The target is desulfoferrodoxin from Oscillospiraceae.

Target sequence: MRQTKESLQFLTSDQCPGFAIVPWGLDAPLMCCGQQLQKLVPGQVDAAVEKHQPVVLRQDDTVTVEVGQNHHPMGEEHLIDWVFLQTDCGGHYHLLTAQSQPVCQFVLAPGESPVAVYAHCNLHGLWRQDI

Starting minibinder sequence: QLIRARADIFADRFNRRRPQRTRELIQGRDRFALIVQLLDEPADEDETVRLNFTVRPAFDEDEEEGAERVFEVVDERSGRRARVTVRRLPRRQ

Backbone model:
Amino acid sequence: MRQTKESLQFLTSDQCPGFAIVPWGLDAPLMCCGQQLQKLVPGQVDAAVEKHQPVVLRQDDTVTVEVGQNHHPMGEEHLIDWVFLQTDCGGHYHLLTAQSQPVCQFVLAPGESPVAVYAHCNLHGLWRQDI
Amino acid sequence: QLIRARADIFADRFNRRRPQRTRELIQGRDRFALIVQLLDEPADEDETVRLNFTVRPAFDEDEEEGAERVFEVVDERSGRRARVTVRRLPRRQ
């Protein structure tokens, strides 16, 4: 018996700019520009792990994310464009631009526990680091 | 193993010991405690010192949990000096 899908999903299209965050899975496809959005799968794209695998630093309520241990290049045509922190009660996102470093910070609410970090490269897809 | 990290260290002007900060670093399957201790003498005012550093611990594959490596680093922007201790932590799953 399924009442609510609990899987966090990230959806995108090669035809339309943008992406969708779906906190609970959907029973039906989402459509954009006449096409079904595609589910991003972490680590599916063959690319340099040292530049794409997120690195997580934790101190107190602060979670700092750097992408990756060797910072990914940040340019208008090739960048880490967003980072998402999944927690036990929700999530936080942070948008990045070509003018920023592939680094961001999140602050957790009292009692909120981090679960995983996702980082997205516009050319090399989705990457995940469990916490 | 290459570790690039930042630490913000609060330095109280009355502190007789060098201020330090401990952070947990998670990188792939590896987990580390980073113990960052400011080496400069106390300033005339309370301050938060931001340090950026890169170190290579070079732990052997068979090295046990709890193993440590110690580095002295200088933050290029500020010239501030720190001692960084990297300790291997148990892996989670």

All structures and effects described here were computed, and none was confirmed by experiment.

## Mutant 1: positions 21, 23, 25 and 34

The binder substitutions Arg21→Ala, Arg23→Asp, Leu25→Lys and Leu34→Phe had a negative predicted effect, so the starting design remained the reference. In its second strand, Arg21 and Arg23 had hydrogen-bonded to target Gln59, while Leu25 rested on target Val55 and Leu57. Binder Leu34 had only grazed Leu57. Placing charges beside this hydrophobic patch may have been costly, but the mutant could not be positioned reliably, and no single substitution could be blamed.

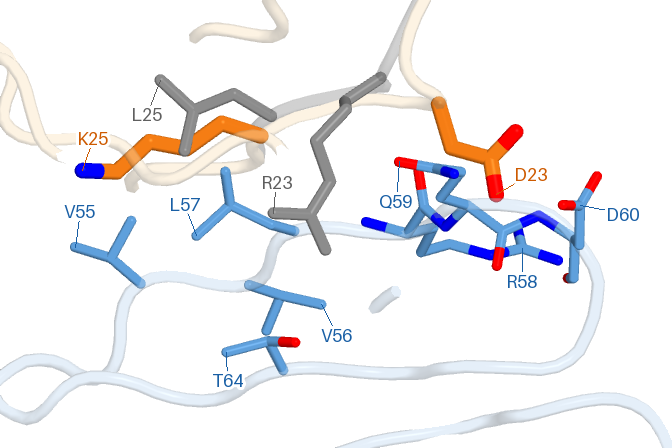
Arg23→Asp and Leu25→Lys overlaid on the reference pose, with old side chains gray, new ones orange and target residues, including Val55, Leu57 and Gln59, blue. The close-ups each come from a single predicted structure, whose polar contacts are dashed; the discussion ignores those that don't recur across predictions.

## Mutant 2: position 28

With Gly28→Asn, the binder was predicted to bind worse. The backbone of this loop glycine had hydrogen-bonded to target Gln129. The loop may have needed glycine's small size or flexibility, although the mutant's placement was too uncertain to tell.

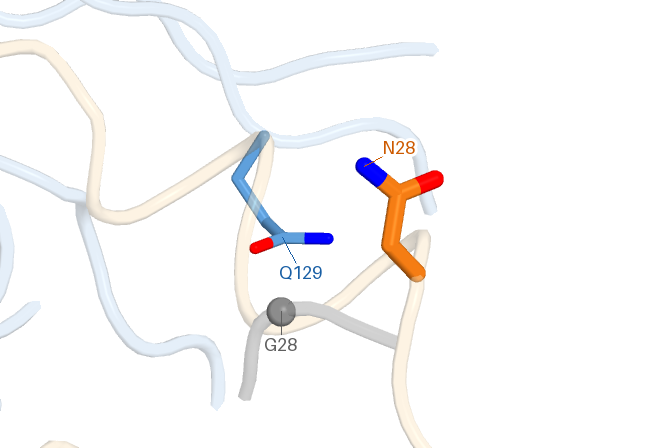
Gly28→Asn overlaid on the reference pose, with target Gln129.

## Mutant 3: positions 6, 27, 34 and 92

Combining Arg6→Tyr, Gln27→Leu, Leu34→Arg and Arg92→Asp was expected to give a weaker binder. Binder Gln27 had touched target Val55 and hydrogen-bonded to Gln69, and binder Arg92 had leaned on target Ile131; the other two positions made only glancing contact. A leucine side chain cannot form that hydrogen bond, and aspartate lacks arginine's reach. Either loss might have mattered, but no dependable binding arrangement emerged.

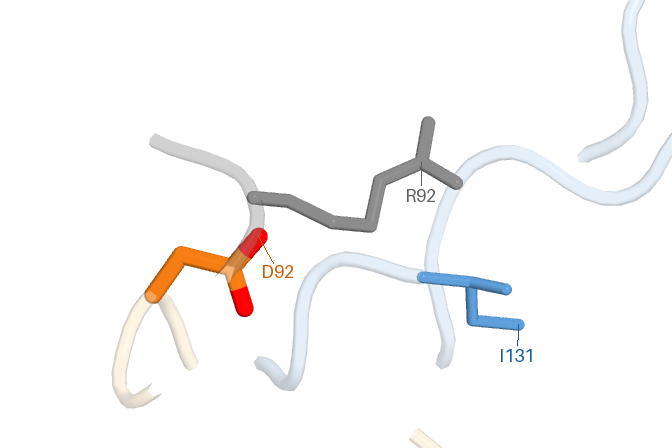
Arg92→Asp overlaid on the reference pose, with target Ile131.

## Mutant 4: position 92

The modelled interface deteriorated with Arg92→Trp alone. A rigid, bulky ring perhaps could not settle against target Ile131 as the flexible arginine had, though the new contacts could not be established.

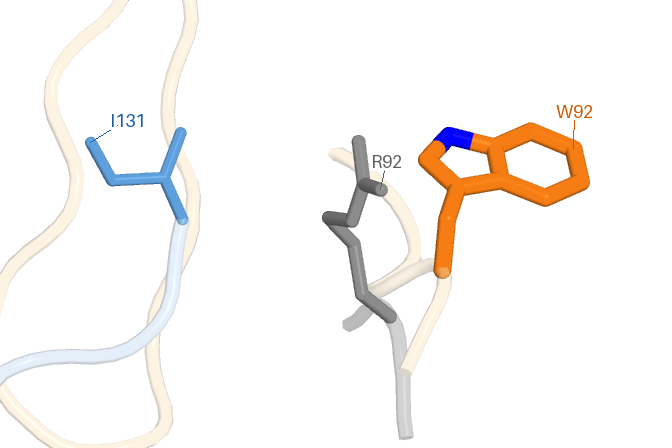
Arg92→Trp with target Ile131.

## Mutant 5: position 23

Arg23→Phe had a large positive predicted effect, and this mutant became the reference. The arginine had lain against target Leu57 and hydrogen-bonded to target Gln59 and Thr64. Phenylalanine gave up those bonds and rested on Leu57 and Gln59. Among other adjustments, binder Ile9 also reached Leu57, and binder Asp8 came near target Glu66. Covering the leucine with nonpolar surface was probably worth more than the lost hydrogen bonds, for which water competes.

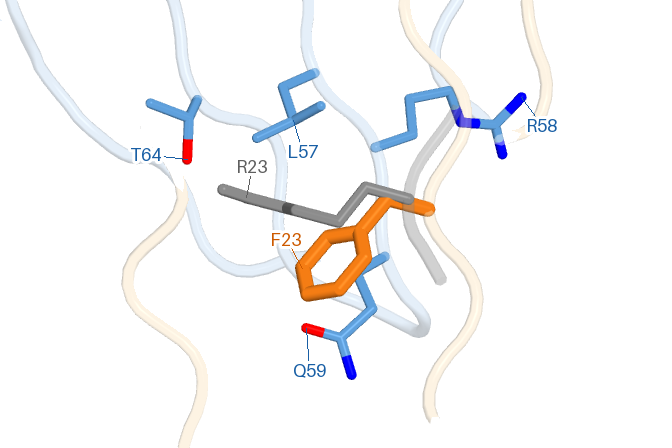
Arg23→Phe with target Leu57, Arg58, Gln59 and Thr64.

## Mutant 6: position 8

Asp8→Arg left predicted binding about the same and was not kept. The aspartate had sat near the like charge of target Glu66, whereas arginine formed a salt bridge with it and hydrogen-bonded to target His71. These attractive-looking contacts brought no net gain, possibly because ordering and desolvating a long charged side chain has its own cost.

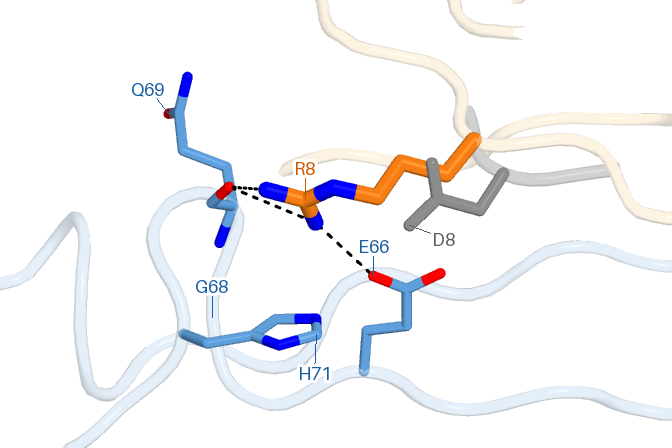
Asp8→Arg with target Glu66, Gly68, Gln69 and His71.

## Mutant 7: position 24

The Glu24→Asp mutant was predicted to bind worse. Its backbone still paired with that of target Arg58, but the salt bridge to Arg58 disappeared, plausibly because aspartate is one methylene shorter. Binder Arg4 and Ile9 also lost their respective contacts with target Gln69 and Leu57, so the cost may have extended beyond the substituted site.

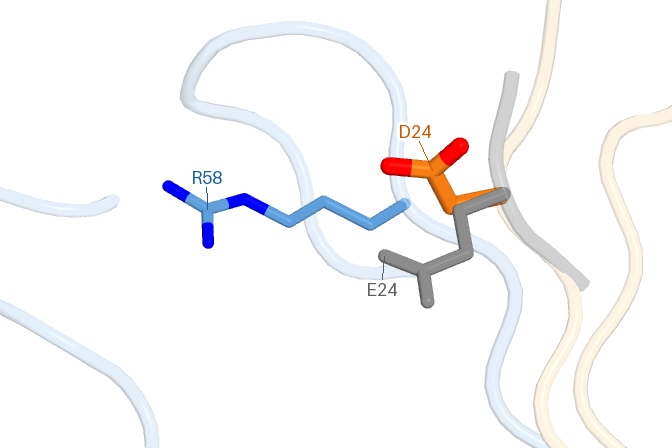
Glu24→Asp with target Arg58.

## Mutant 8: position 21

With Arg21→Gln the modelled interface improved, and Gln21 joined Phe23 in the reference. Both arginine and glutamine hydrogen-bonded to target Gln59, so the contacts did not explain the gain. A shorter, neutral side chain may simply have made the bond at lower cost.

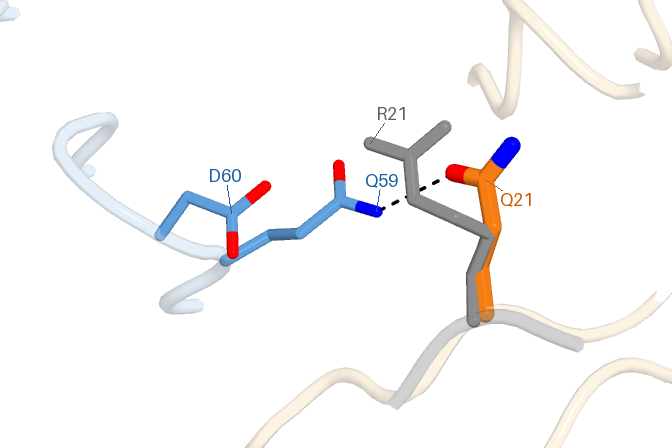
Arg21→Gln with target Gln59 and Asp60.

## Mutant 9: positions 8, 22, 23 and 28

Asp8→Glu, Thr22→Asn, Phe23→Leu and Gly28→Val together were expected to make a far weaker binder. Leu23 still met target Leu57 and Gln59, Val28 kept the backbone bond to target Gln129, and position 22 remained peripheral. However, the binder shifted, and the backbone of its Glu8 now bonded to Gln59. Binder Arg4, Ile9 and Arg18 lost their respective interactions with target Gln69, Leu57 and Asp60. The shift probably mattered, but could not be traced to one substitution.

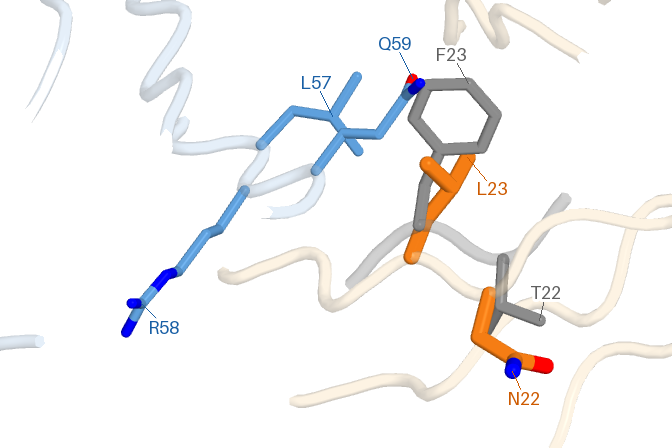
Phe23→Leu and Thr22→Asn with target Leu57, Arg58 and Gln59.

## Mutant 10: positions 2, 8, 33 and 92

The predicted effect of Leu2→Ile, Asp8→Arg, Ala33→Glu and Arg92→Lys was positive, and all four entered the reference. Arg8 replaced repulsion from target Glu66 with a salt bridge. Lys92, long and positive like arginine, still lay against target Ile131 and bonded to its backbone, though it no longer rested on target Asp130. Positions 2 and 33 made no lasting target contact. Since Asp8→Arg alone had been neutral earlier, the gain could not simply be assigned to its salt bridge.

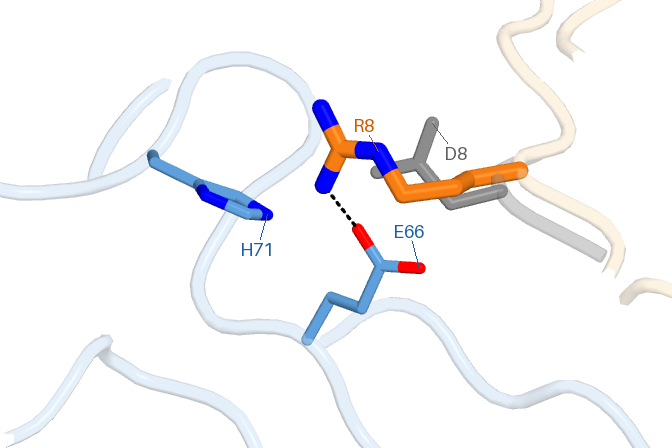
Asp8→Arg with target Glu66 and His71.

## Mutant 11: positions 57 and 74

Carrying Pro57→Phe and Val74→Glu, the binder was predicted to bind better and became the reference. These positions, in its fourth and fifth strands, had no persistent target contact before or after, so the interface offered no explanation. Proline lacks the backbone NH used in strand pairing, which made an effect on the binder's own sheet plausible, but neither substitution was tested alone.

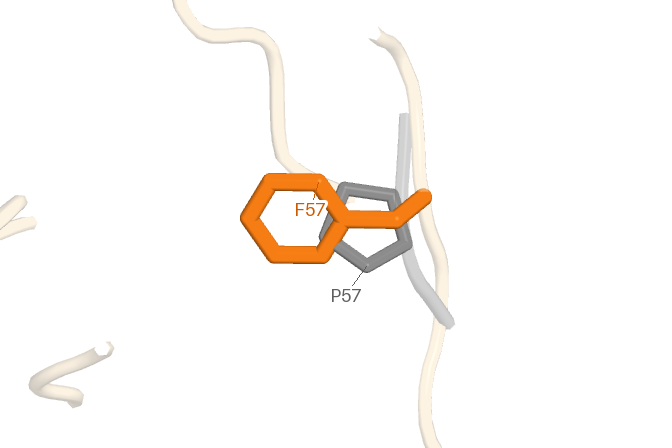
Pro57→Phe in the binder, with no target residue near enough to draw.

## Mutant 12: positions 24 and 25

Glu24→Tyr with Leu25→Gly made the modelled interface deteriorate. Tyr24 preserved the backbone pairing with target Arg58. Leu25, however, had covered target Val55 and Leu57, and glycine only skimmed that strand. Binder Lys92 also traded its packing against target Ile131 for Asp130. Lost hydrophobic cover was a likely contributor, and new hydrogen bonds from binder Gln27 and Arg31 did not rescue the mutant.

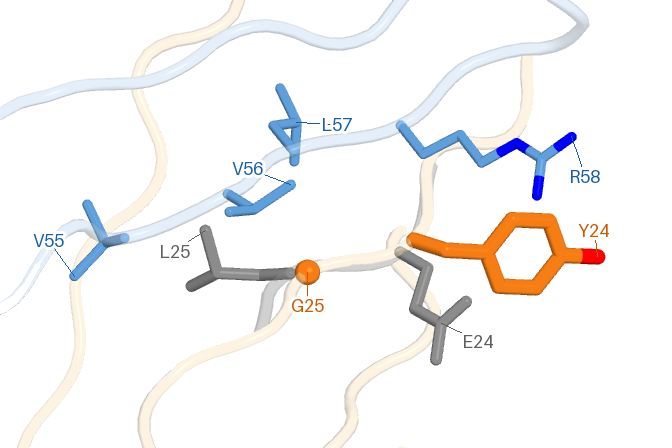
Glu24→Tyr and Leu25→Gly with target Val55, Val56, Leu57 and Arg58.

## Mutant 13: position 31

Arg31→Phe had a strongly negative predicted effect. The arginine, in the binder's third strand, had merely brushed target Asp130 and Ile131, and phenylalanine made no regular contact. Elsewhere, despite some polar-residue gains, binder Ile9, Arg18 and Leu25 lost their respective interactions with target Leu57, Asp60 and Val55. The local change seemed too small to explain the outcome, suggesting that Arg31 supported the interface indirectly.

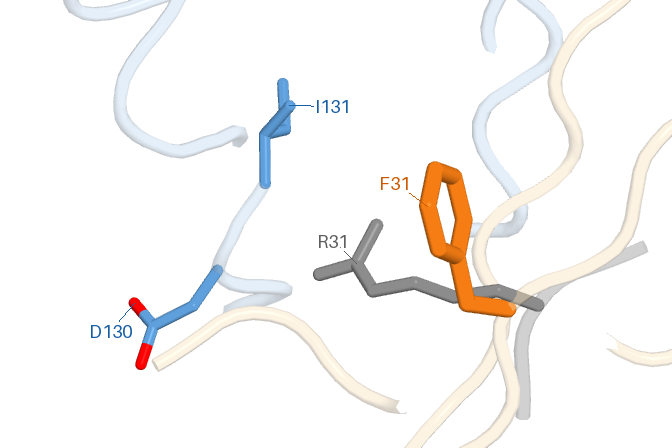
Arg31→Phe with target Asp130 and Ile131.

## Mutant 14: position 24

Glu24→Asp, repeated on the current reference, was predicted to bind about equally well and was not retained. Both residues paired with the backbone of target Arg58. Unlike in mutant 7, the glutamate had no salt bridge to lose, which may explain why shortening it was now tolerated.

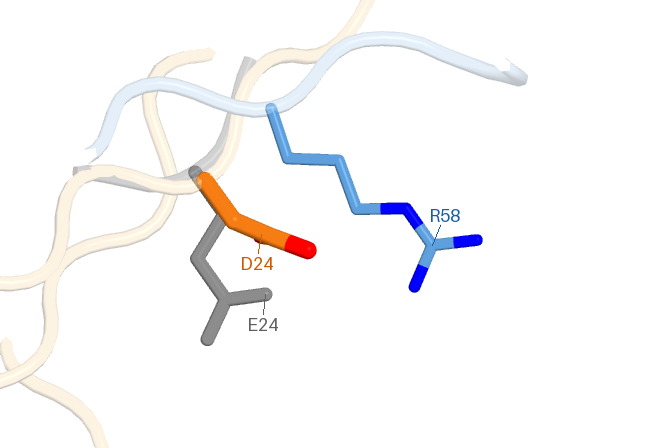
Glu24→Asp with target Arg58.

## Mutant 15: position 5

Ala5→Val was expected to yield a weaker binder. Alanine had made no stable target contact, while valine lightly touched target Gln69, and binder Arg8 gained a backbone hydrogen bond to target Glu66. These contacts did not account for the decline; the branched side chain may have crowded its surroundings.

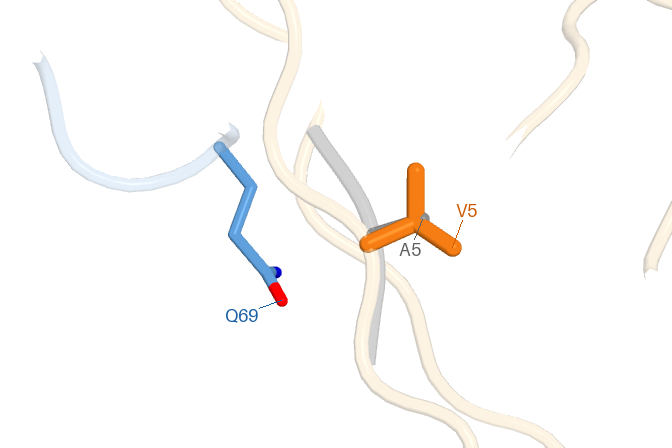
Ala5→Val with target Gln69.

## Mutant 16: position 4

The predicted effect of Arg4→Leu was neutral, and the reference kept arginine. Either residue hydrogen-bonded to target Gln69 through its own backbone, which probably explained why such different side chains were interchangeable.

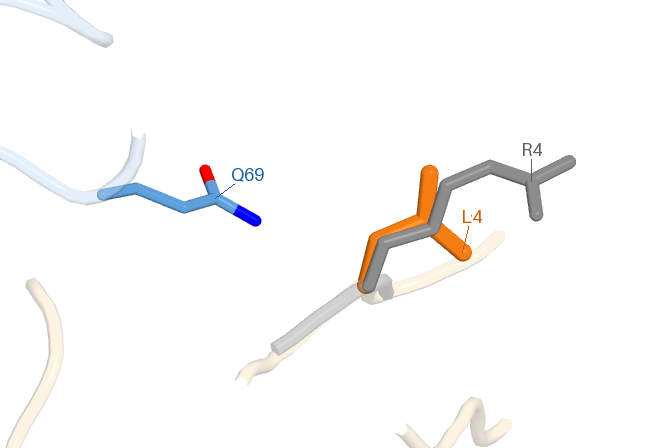
Arg4→Leu with target Gln69.

## Mutant 17: positions 5, 8, 24 and 25

With Ala5→Gly, Arg8→Gln, Glu24→Gln and Leu25→Arg, the modelled interface deteriorated sharply. Gly5 just grazed target Gln69, and Gln24 maintained the backbone pairing. Position 8 lost its salt bridge to target Glu66 and its hydrogen bond to target His71. Arg25 still met target Val55 but not Leu57, and binder Ile26 no longer rested on target Val56. Disrupted hydrophobic packing was a reasonable suspect, though its share could not be separated from the other changes.

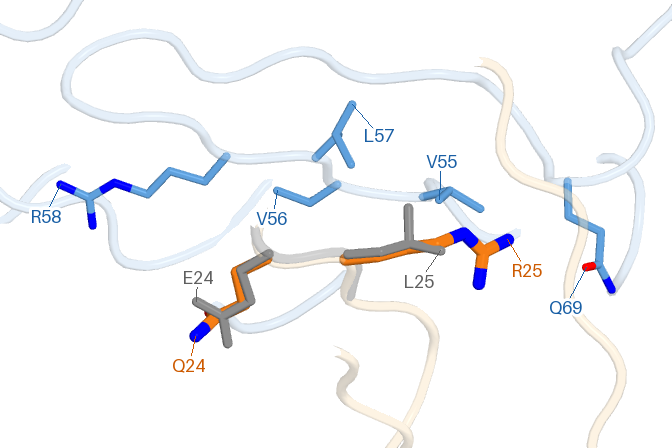
Leu25→Arg and Glu24→Gln with target Val55, Val56, Leu57, Arg58 and Gln69.

## The resulting design

Mutant 11 was the best overall and was predicted to bind far better than the starting design. It carried Leu2→Ile, Asp8→Arg, Arg21→Gln, Arg23→Phe, Ala33→Glu, Pro57→Phe, Val74→Glu and Arg92→Lys.

Final sequence: QIIRARARIFADRFNRRRPQQTFELIQGRDRFELIVQLLDEPADEDETVRLNFTVRFAFDEDEEEGAERVFEVEDERSGRRARVTVRRLPRKQ

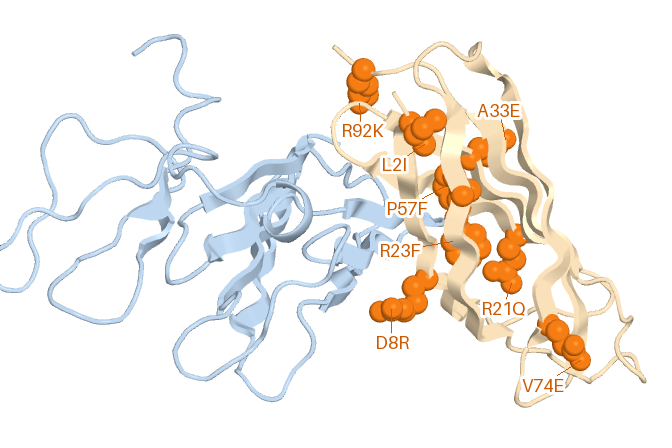
The whole final complex, with the target pale blue, the binder pale orange and side chains that differ from the start as orange spheres.

## What the predictions favored

The predictions favored a binder strand paired with the target's, with backbone hydrogen bonds from binder positions 24 and 26 to target Arg58 and Val56. Along it they favored hydrophobic side chains: Phe23 against target Leu57 and Gln59, Leu25 over target Val55 and Leu57, and Ile26 against target Val56, Gln129 and Ile131. Binder Ile9 added cover on Leu57. Phe23 had the clearest support, whereas Ile9 and Ile26 were never varied.

Polar residues surrounded this center. Glutamine was preferred to arginine at position 21, facing target Gln59, and binder Gln27 met target Val55 and Gln69. Binder Arg6 and Arg8 formed salt bridges with target Glu66, as did binder Arg18 with target Asp60, although introducing Arg8 alone brought no gain. A long, flexible, positive residue at position 92 suited target Ile131.

The predictions disfavored Asn28, Val5, Trp92 and especially Phe31 in the binder. Every mutant that replaced Leu25 with a charged residue or glycine was also predicted to bind worse, though always alongside other substitutions. Overall, they favored keeping the strand pairing intact and target Val55 and Leu57 under nonpolar cover.